# Side-chain swaps in a nanobody against a YokE-like PH domain

The target is a YokE-like PH domain-containing protein from Acholeplasmatales, or possibly one domain of it: MGNNDLIQLAKSLELCDERGLVAKCVIAYTGAHQAANIMFGRTQGAGSDGFIGIFKDQVVCFETNTMGTKPTKERFRVSFEFITAHEVKKGFLGLNNQLTISTEKDFFKLYFMGKRRPMIEQINQAIV

The starting binder is a nanobody of 123 residues: QVQLVESGGGLVQAGGSLRLSCAASGRLSSNYAMAWFRQAPGKEREFVAAVTWDGDTGYADSVKGRFTISRDNAKNTVFLQMNSLKPEDTAVYYCAAGDFLYDLGDASNFRYWGQGTQVTVSS

Structure prediction before any mutation:
Amino acid sequence: MGNNDLIQLAKSLELCDERGLVAKCVIAYTGAHQAANIMFGRTQGAGSDGFIGIFKDQVVCFETNTMGTKPTKERFRVSFEFITAHEVKKGFLGLNNQLTISTEKDFFKLYFMGKRRPMIEQINQAIV
Amino acid sequence: QVQLVESGGGLVQAGGSLRLSCAASGRLSSNYAMAWFRQAPGKEREFVAAVTWDGDTGYADSVKGRFTISRDNAKNTVFLQMNSLKPEDTAVYYCAAGDFLYDLGDASNFRYWGQGTQVTVSS
Repeated sequence: MGNNDLIQLAKSLELCDERGLVAKCVIAYTGAHQAANIMFGRTQGAGSDGFIGIFKDQVVCFETNTMGTKPTKERFRVSFEFITAHEVKKGFLGLNNQLTISTEKDFFKLYFMGKRRPMIEQINQAIV
Repeated sequence: QVQLVESGGGLVQAGGSLRLSCAASGRLSSNYAMAWFRQAPGKEREFVAAVTWDGDTGYADSVKGRFTISRDNAKNTVFLQMNSLKPEDTAVYYCAAGDFLYDLGDASNFRYWGQGTQVTVSS
């Protein structure tokens, strides 16, 4: 899927808007989901392939198709007013960087490759 | 399931070069980074280099400028070009694949491992 095709699909899903702020990521398993993986012997707790974007005053995250190439199903949609903290953290050697987003009730952790840092920084900076 | 098979190890004089290959059988999702670790006798397994699916790379300080990791996603193969080899590079080299949700410098976070290939650098 070309970049323009991705942005058009993301706009149609209200995953991003005319700013075109959308990036591939991995949605980390956290909390109860991580505990369930351990209980069932799935100790390599990957995440799910995802896309993160900005639509109006919302941070939006979608899961992907099996191949990880396009957004398919909304995972979360959080208005900026409920976000209490958000930051980008550098990972080991810049390879597995993180975007974290906190609300009073939820914590979202998203991983991304170093090549995606410019777009992820723009997404993080858009949260006002 | 994924199997990793290393090749290209051997004996080389200091200052020489070797190219290691690691072929993966089976499917690895795009969350997996491929890495090389090495273990010298009496030492713990240590990180050498990693490459992400998108081609981002990282290196241990001890090998920067001498080693180059690369990846051919079409062939599910990762390579380690080792130049300017030193006796201190003597070790068994392991190919590994790990989910990049975890610290990629920590060997315990890698799910798949090859059996290793010996590299010996003589002075």

The site combines target strand residues (Val26, Asp49, Asn96, Tyr111 to Met113), a helical stretch from Gly114 to Arg116, and two loops, one around Gln44 and one bearing Phe92, Leu93 and Leu95. The binder's CDR3 lies across the strands and both loops, CDR2 meets Met113 and the helix, CDR1 reaches Asp49, and framework Phe47 rests against Phe92 and Leu93.

Numbering is sequential along each chain and follows no antibody scheme. All structures and effects here are computed predictions, plausible but untested by experiment. Each step starts from the best design so far, the reference.

## Step 1: proline in place of Leu101

Leu101 in CDR3 touches target Val26, Ala28, Ala46 and Tyr111, and its backbone hydrogen-bonds to Tyr111. What proline produces is weaker predicted binding, so leucine stays. The model cannot place this variant reliably. Proline lacks an amide hydrogen and restricts the backbone, and either could disturb the fit against Tyr111.

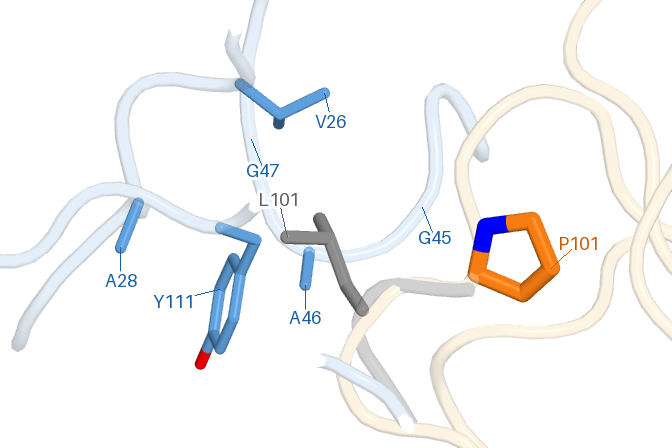
Proline (orange) in place of Leu101 (gray), with target residues including Val26, Ala46 and Tyr111 in blue. In every panel, a dashed line is a polar contact in that particular model; some don't hold up in repeat predictions, and the text doesn't count them.

## Step 2: asparagine in place of Asp99

Asp99 in CDR3 only grazes target Gly45 and Ala46. With asparagine present, the binder's hold is expected to tighten greatly, and this becomes the reference.

Asn99 itself just brushes target Thr43, but other binder residues gain: Asn31 hydrogen-bonds to target Asp49, Phe100 reaches Phe112, and Tyr102 meets Ala46. Removing the charge may let the neighbouring residues settle differently.

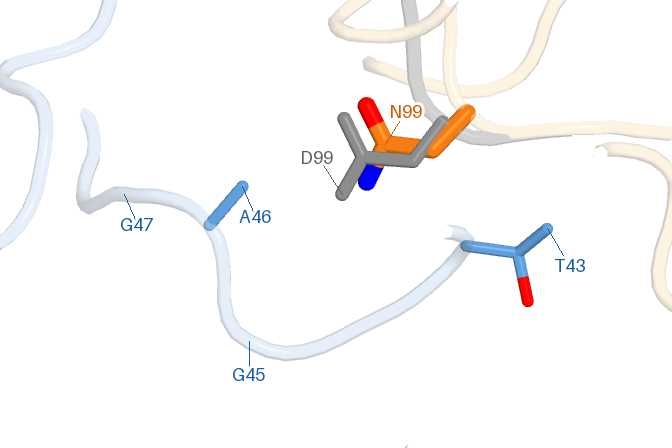
Asparagine in place of Asp99, near target Thr43, Gly45 and Ala46.

## Step 3: tryptophan in place of Phe100

Phe100 in CDR3 sits among target Val26, Asn96, Tyr111, Phe112 and Met113, with a backbone hydrogen bond to Asn96. Carrying tryptophan, the binder forms a much weaker modelled interaction than the reference, which stands. No dependable pose emerges, perhaps because the larger indole fits this hollow poorly.

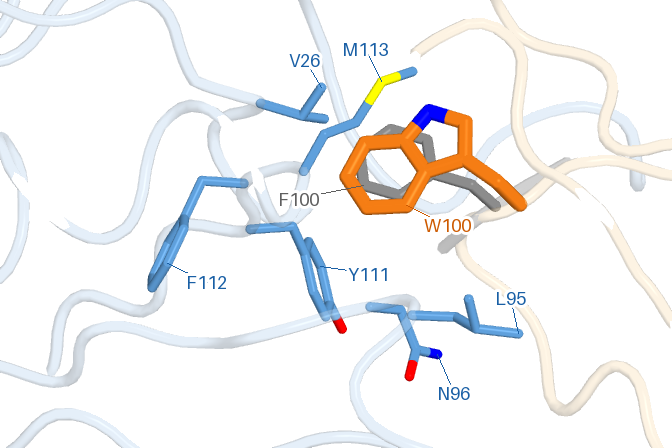
Tryptophan in place of Phe100, with target Val26, Asn96, Tyr111 and Met113.

## Step 4: isoleucine in place of Leu104

Leu104 in CDR3 leans on target Leu95. The predicted effect of isoleucine on binding is strongly unfavorable, and the swap is dropped. The complex is too uncertain to read contacts from. Since the two side chains match in size and hydrophobicity, branching next to the backbone is a likely culprit.

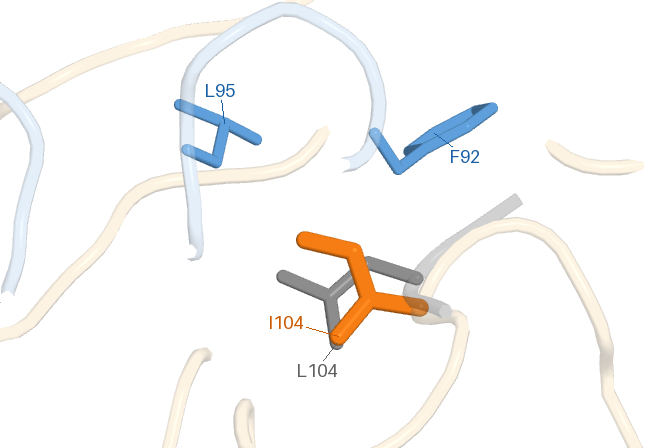
Isoleucine in place of Leu104, beside target Phe92 and Leu95.

## Step 5: asparagine in place of Tyr102

In the reference, Tyr102 of CDR3 lies against target Thr43 and Ala46. As for asparagine here, the binder is predicted to bind far more loosely, so tyrosine is kept.

Asn102 offers only a backbone hydrogen bond to target Asn96. Binder Asn31 also loses its bond to Asp49, and binder Asp103 its contact with Phe92. A short amide probably cannot cover the target loop as the ring does.

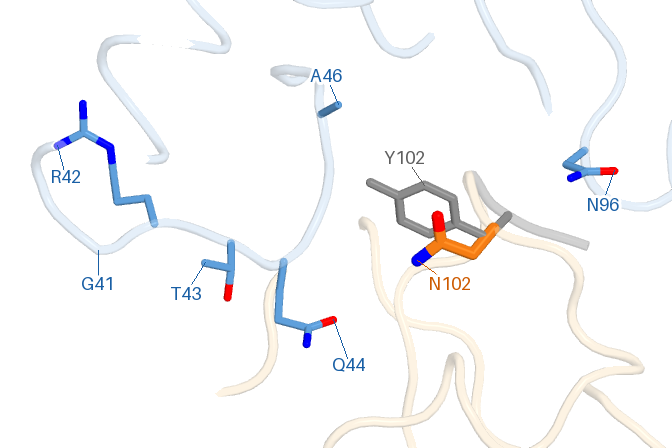
Asparagine in place of Tyr102, with target Thr43, Gln44, Ala46 and Asn96.

## Step 6: tyrosine in place of Trp53

Trp53 in CDR2 rests on target Met113. Against the reference, tyrosine is predicted to make a better binder, and it is carried forward with Asn99. Tyr53 touches the same methionine, so the contacts do not explain the gain.

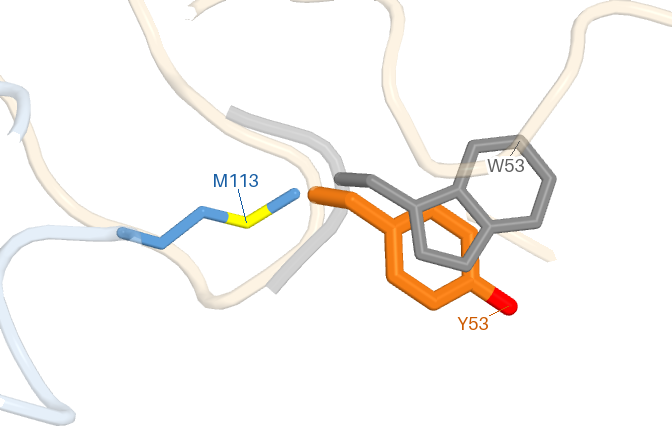
Tyrosine in place of Trp53, beside target Met113.

## Step 7: leucine in place of Phe100, aspartate in place of Ser108

Both swaps are in CDR3, where Phe100 fills its hollow and Ser108 has no lasting contact with the target. What the pair produces is much weaker computed binding, and neither is kept.

Leu100 retains target Asn96 and Met113 but misses Val26, Tyr111 and Phe112, while Asp108 finds no partner. Binder Leu101 gains a backbone bond to Tyr111, but Tyr102 and Asp103 lose target Ala46 and Phe92, respectively. The missing ring is the likelier cause, though the swaps are not tested apart.

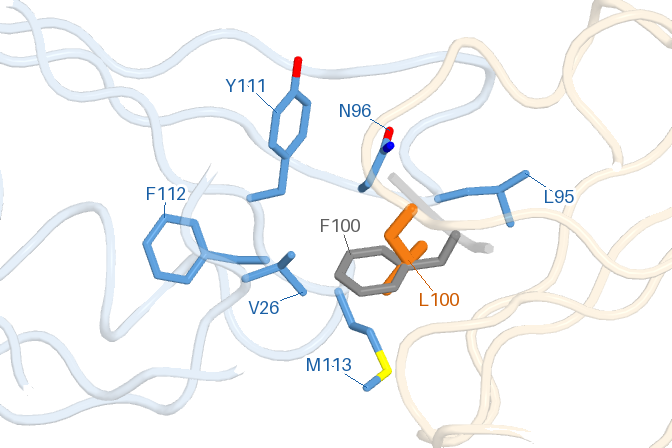
Leucine in place of Phe100, with target Val26, Asn96, Tyr111, Phe112 and Met113.

## Step 8: alanine in place of Gly105

Gly105 in CDR3 makes glancing contact with target Phe92. Provided alanine is present, the modelled hold loosens sharply, so glycine remains. No trustworthy pose results. The loop may need a conformation that favors glycine, or lack room for a methyl group.

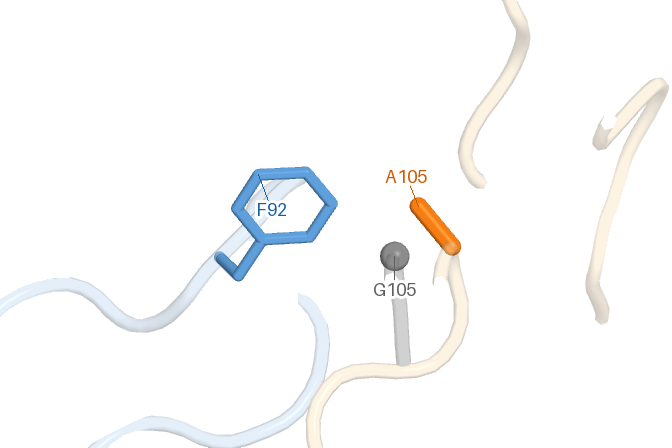
Alanine in place of Gly105, near target Phe92.

## Step 9: proline in place of Phe100, alanine in place of Leu101

These CDR3 neighbours both touch target Val26 and Tyr111, and Phe100 also engages Asn96, Phe112 and Met113. Carrying both swaps, the binder forms a predicted interaction far weaker than that of the reference, which is retained. The model finds no convincing arrangement. Much hydrophobic surface is gone and the backbone is constrained, but the blame cannot be divided.

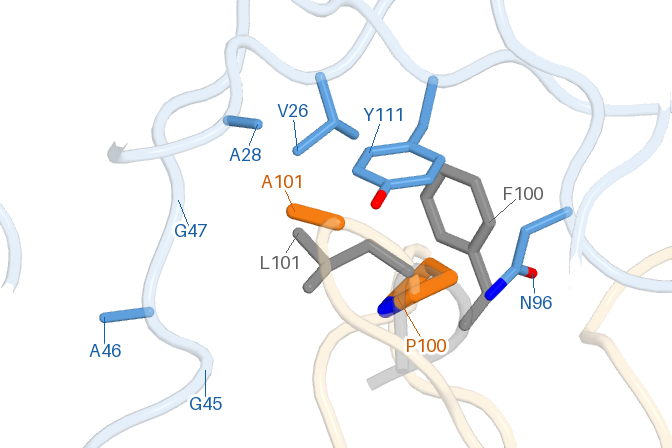
Proline and alanine in place of Phe100 and Leu101, with target Val26, Asn96 and Tyr111.

## Step 10: leucine in place of Gly58

Gly58 in CDR2 lies just within reach of target Leu93 and Leu95. The computed verdict on leucine is strongly unfavorable for binding, and it is discarded.

Leu58 does contact both target leucines, but binder Phe47 loses Phe92 and Leu93. The new side chain seems to displace a framework contact worth more than it supplies.

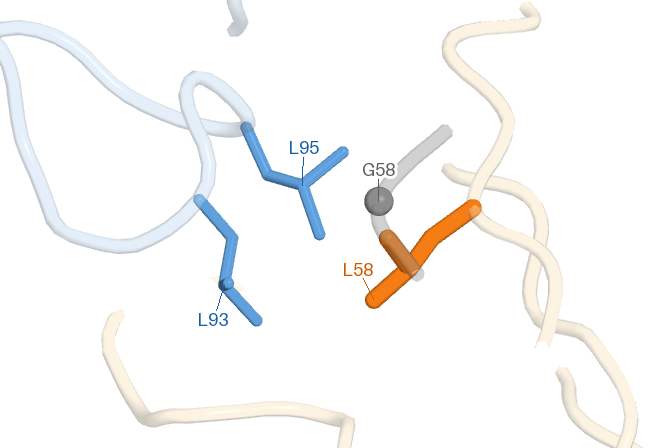
Leucine in place of Gly58, beside target Leu93 and Leu95.

## Step 11: phenylalanine in place of Asn31, alanine in place of Tyr32

In CDR1, Asn31 hydrogen-bonds to target Asp49 and Tyr32 skims Gln44. With this pair, the binder is expected to bind much more loosely, and the reference is unchanged. The variant's placement is uncertain. Phenylalanine cannot supply the side-chain hydrogen bond, and removing the tyrosine ring may unsettle the loop; either could matter.

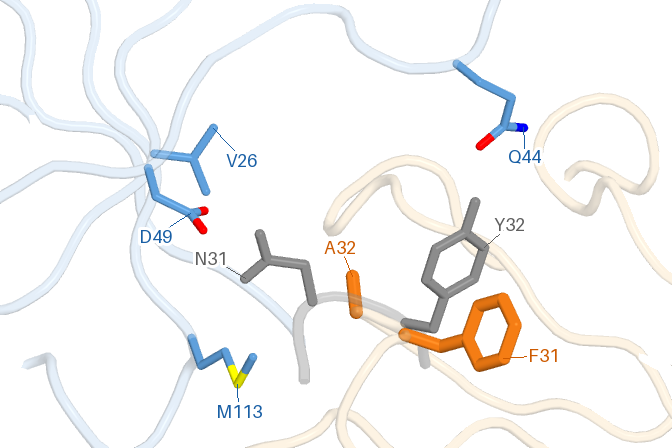
Phenylalanine and alanine in place of Asn31 and Tyr32, laid onto the earlier design's pose, with target Gln44 and Asp49.

## Step 12: proline in place of Gly55

Gly55 in CDR2 lightly contacts target Lys115. Against the reference, proline is predicted to leave a poorer binder, so glycine stays.

Pro55 makes no consistent contact. Binder Asp54 gains hydrogen bonds to the backbone of target Gly114 and Lys115 but gives up its salt bridge to Arg116, while binder Thr52 loses Leu95 and Asp56 no longer lies against Gly114. Proline probably reshapes the turn at a net cost.

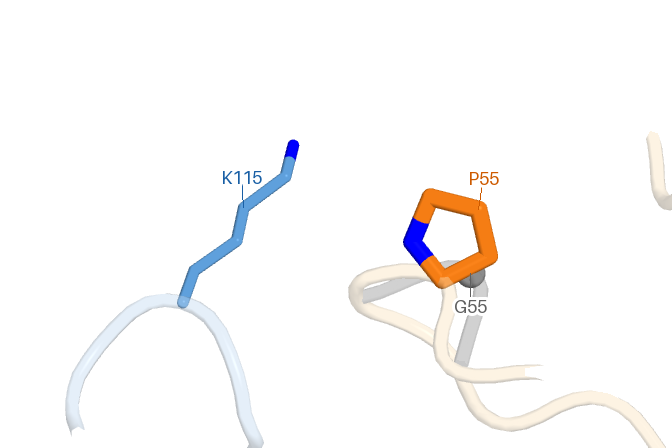
Proline in place of Gly55, near target Lys115.

## Step 13: tryptophan in place of Phe100, alongside Tyr53

This swap returns on a reference that now has Tyr53, with Phe100 making the same contacts as before. What tryptophan produces is much weaker predicted binding, and it is again set aside.

This time there is a pose. Trp100 keeps most of the old partners but loses target Val26, while binder Asn31 and Tyr53 part from Asp49 and Met113. The bulkier ring may be nudging the other CDRs away.

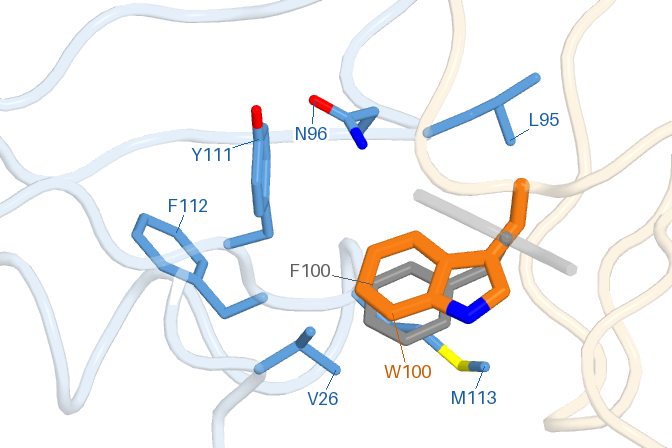
Tryptophan in place of Phe100, among target Val26, Tyr111, Phe112 and Met113.

## Step 14: glycine in place of Phe100

Glycine removes the ring that spans target Val26, Tyr111 and Met113. With it present, the binder's hold is predicted to loosen greatly, and Phe100 stays. The model settles on no clear complex, plausibly because the hollow is empty and CDR3 more flexible.

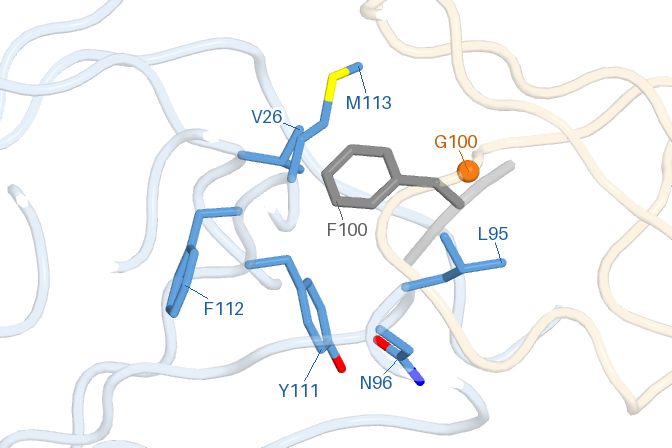
Glycine in place of Phe100, with target Val26, Asn96, Tyr111 and Met113.

## Step 15: proline in place of Phe100

Proline now comes alone, replacing the residue whose backbone bonds to target Asn96. Carrying it, the binder forms a far weaker modelled interaction, and the reference stands. Again there is no reliable pose, so this half of step 9 is damaging by itself. Proline probably sacrifices both the aromatic contacts and the backbone geometry.

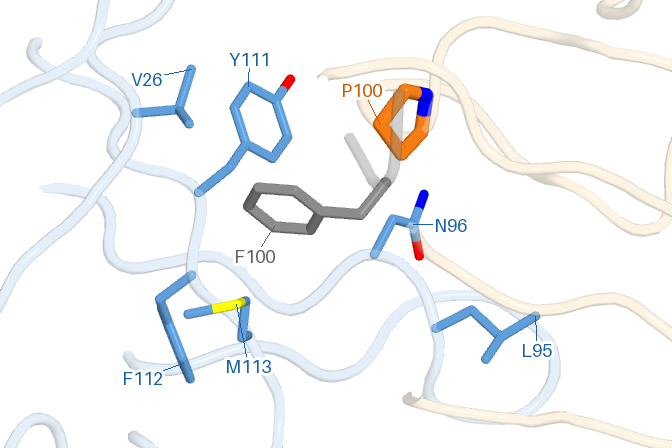
Proline in place of Phe100, with target Asn96, Tyr111 and Met113.

## Step 16: aspartate in place of Asn99, phenylalanine in place of Leu101

In the reference CDR3, Asn99 brushes target Gln44, and Leu101 touches Val26 and Tyr111. The pair's predicted effect on binding is favorable, and it becomes the reference.

Asp99 has no persistent contact, and Phe101 keeps the leucine's partners. Binder Tyr102 trades target Thr43 for Gly45 and a backbone bond to Asn96, while binder Asp103 leaves Phe92. An aromatic ring may suit Val26 and Tyr111 better, but neither swap is isolated. Notably, the pair succeeds while undoing step 2, so the preference at position 99 may depend on its neighbours.

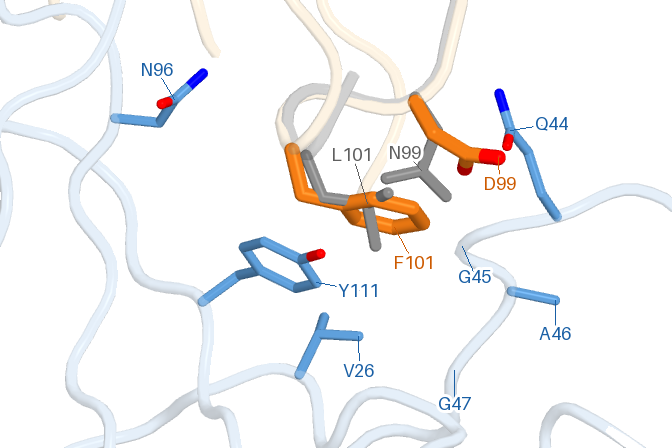
Aspartate and phenylalanine in place of Asn99 and Leu101, with target Val26, Gln44 and Tyr111.

## Step 17: tyrosine in place of Asp56, glutamate in place of Tyr102

Asp56 in CDR2 touches target Leu95 and hydrogen-bonds to the backbone of Gly114 and Lys115. Tyr102 in CDR3 covers target Gly45 and bonds to Gln44 and Asn96. With these swaps, the binder is computed to bind far more loosely, and both are dropped.

Tyr56 touches target Gly94, Leu95 and Gly114 without the hydrogen bonds, and Glu102 keeps only its backbone bond to Asn96. Binder Asp54 loses its salt bridge, and Thr52 its contact with target Met113. Either swap could account for the decline.

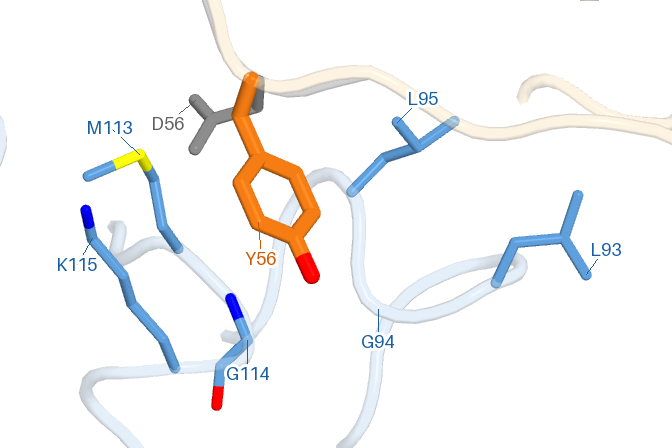
Tyrosine in place of Asp56, with the old binder laid onto the new pose, near target Leu95, Gly114 and Lys115.

## Step 18: arginine in place of Phe101

Phe101 in CDR3 sits against target Val26 and Tyr111. Against the reference, arginine is predicted to leave a poorer binder, so phenylalanine is kept.

Arg101 holds both partners and adds hydrogen bonds to the backbone of target Gly45 and Ala46. However, binder Asp56 loses Leu95 and Tyr102 its bond to Asn96. The new bonds may not repay the cost of putting a charge on a largely nonpolar patch.

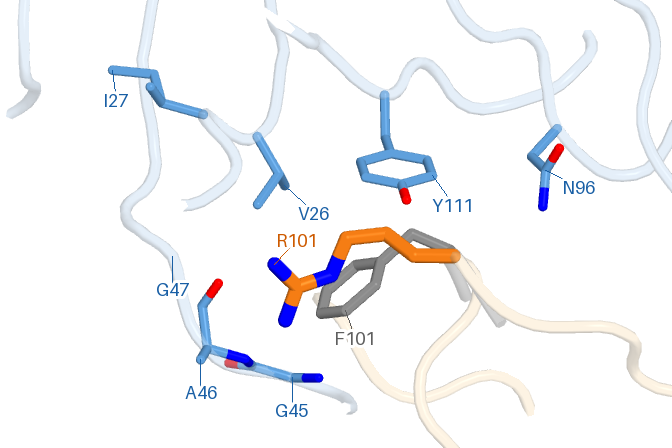
Arginine in place of Phe101, with target Val26, Gly45, Ala46 and Tyr111.

## The design with Tyr53 and Phe101

The best design overall comes from step 16: QVQLVESGGGLVQAGGSLRLSCAASGRLSSNYAMAWFRQAPGKEREFVAAVTYDGDTGYADSVKGRFTISRDNAKNTVFLQMNSLKPEDTAVYYCAAGDFFYDLGDASNFRYWGQGTQVTVSS

It differs from the start by tyrosine in place of Trp53 and phenylalanine in place of Leu101, position 99 having returned to aspartate. It is predicted to bind far better than the starting nanobody, and its interface is modelled with confidence.

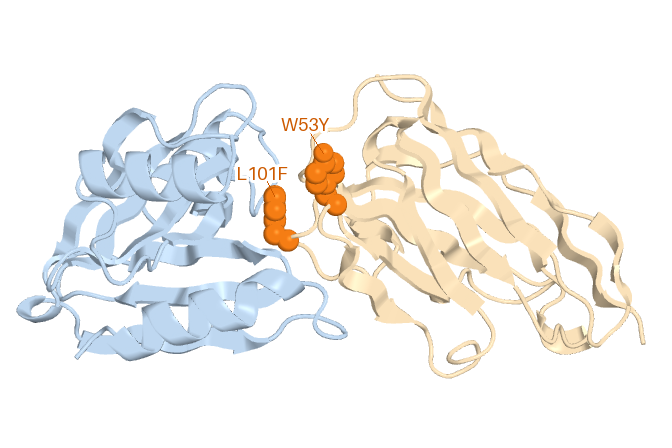
The final complex, with the target pale blue, the binder pale orange, and binder Tyr53 and Phe101 as orange spheres.

## What this target wants

The predictions favor an aromatic core in CDR3. Binder Phe100 fits among target Val26, Tyr111, Phe112 and Met113 while its backbone bonds to Asn96, and every design replacing it fares much worse. Position 101 suits a sizeable hydrophobic residue, phenylalanine in the best design. Position 102 favors tyrosine along the target's Gln44 loop, and position 104 leucine over isoleucine against Leu95.

Around that core, the models prefer tyrosine to tryptophan at binder position 53, against target Met113. The best design also keeps binder Asp54 paired with Arg116, Asp56 bonded to the helix backbone, Asn31 bonded to Asp49, and Phe47 against Phe92 and Leu93.

The predictions argue against proline at binder positions 55, 100 and 101, arginine at 101, leucine at 58 and alanine at 105. They also counsel judging a swap across the whole interface, since a new local contact can come at the expense of established ones.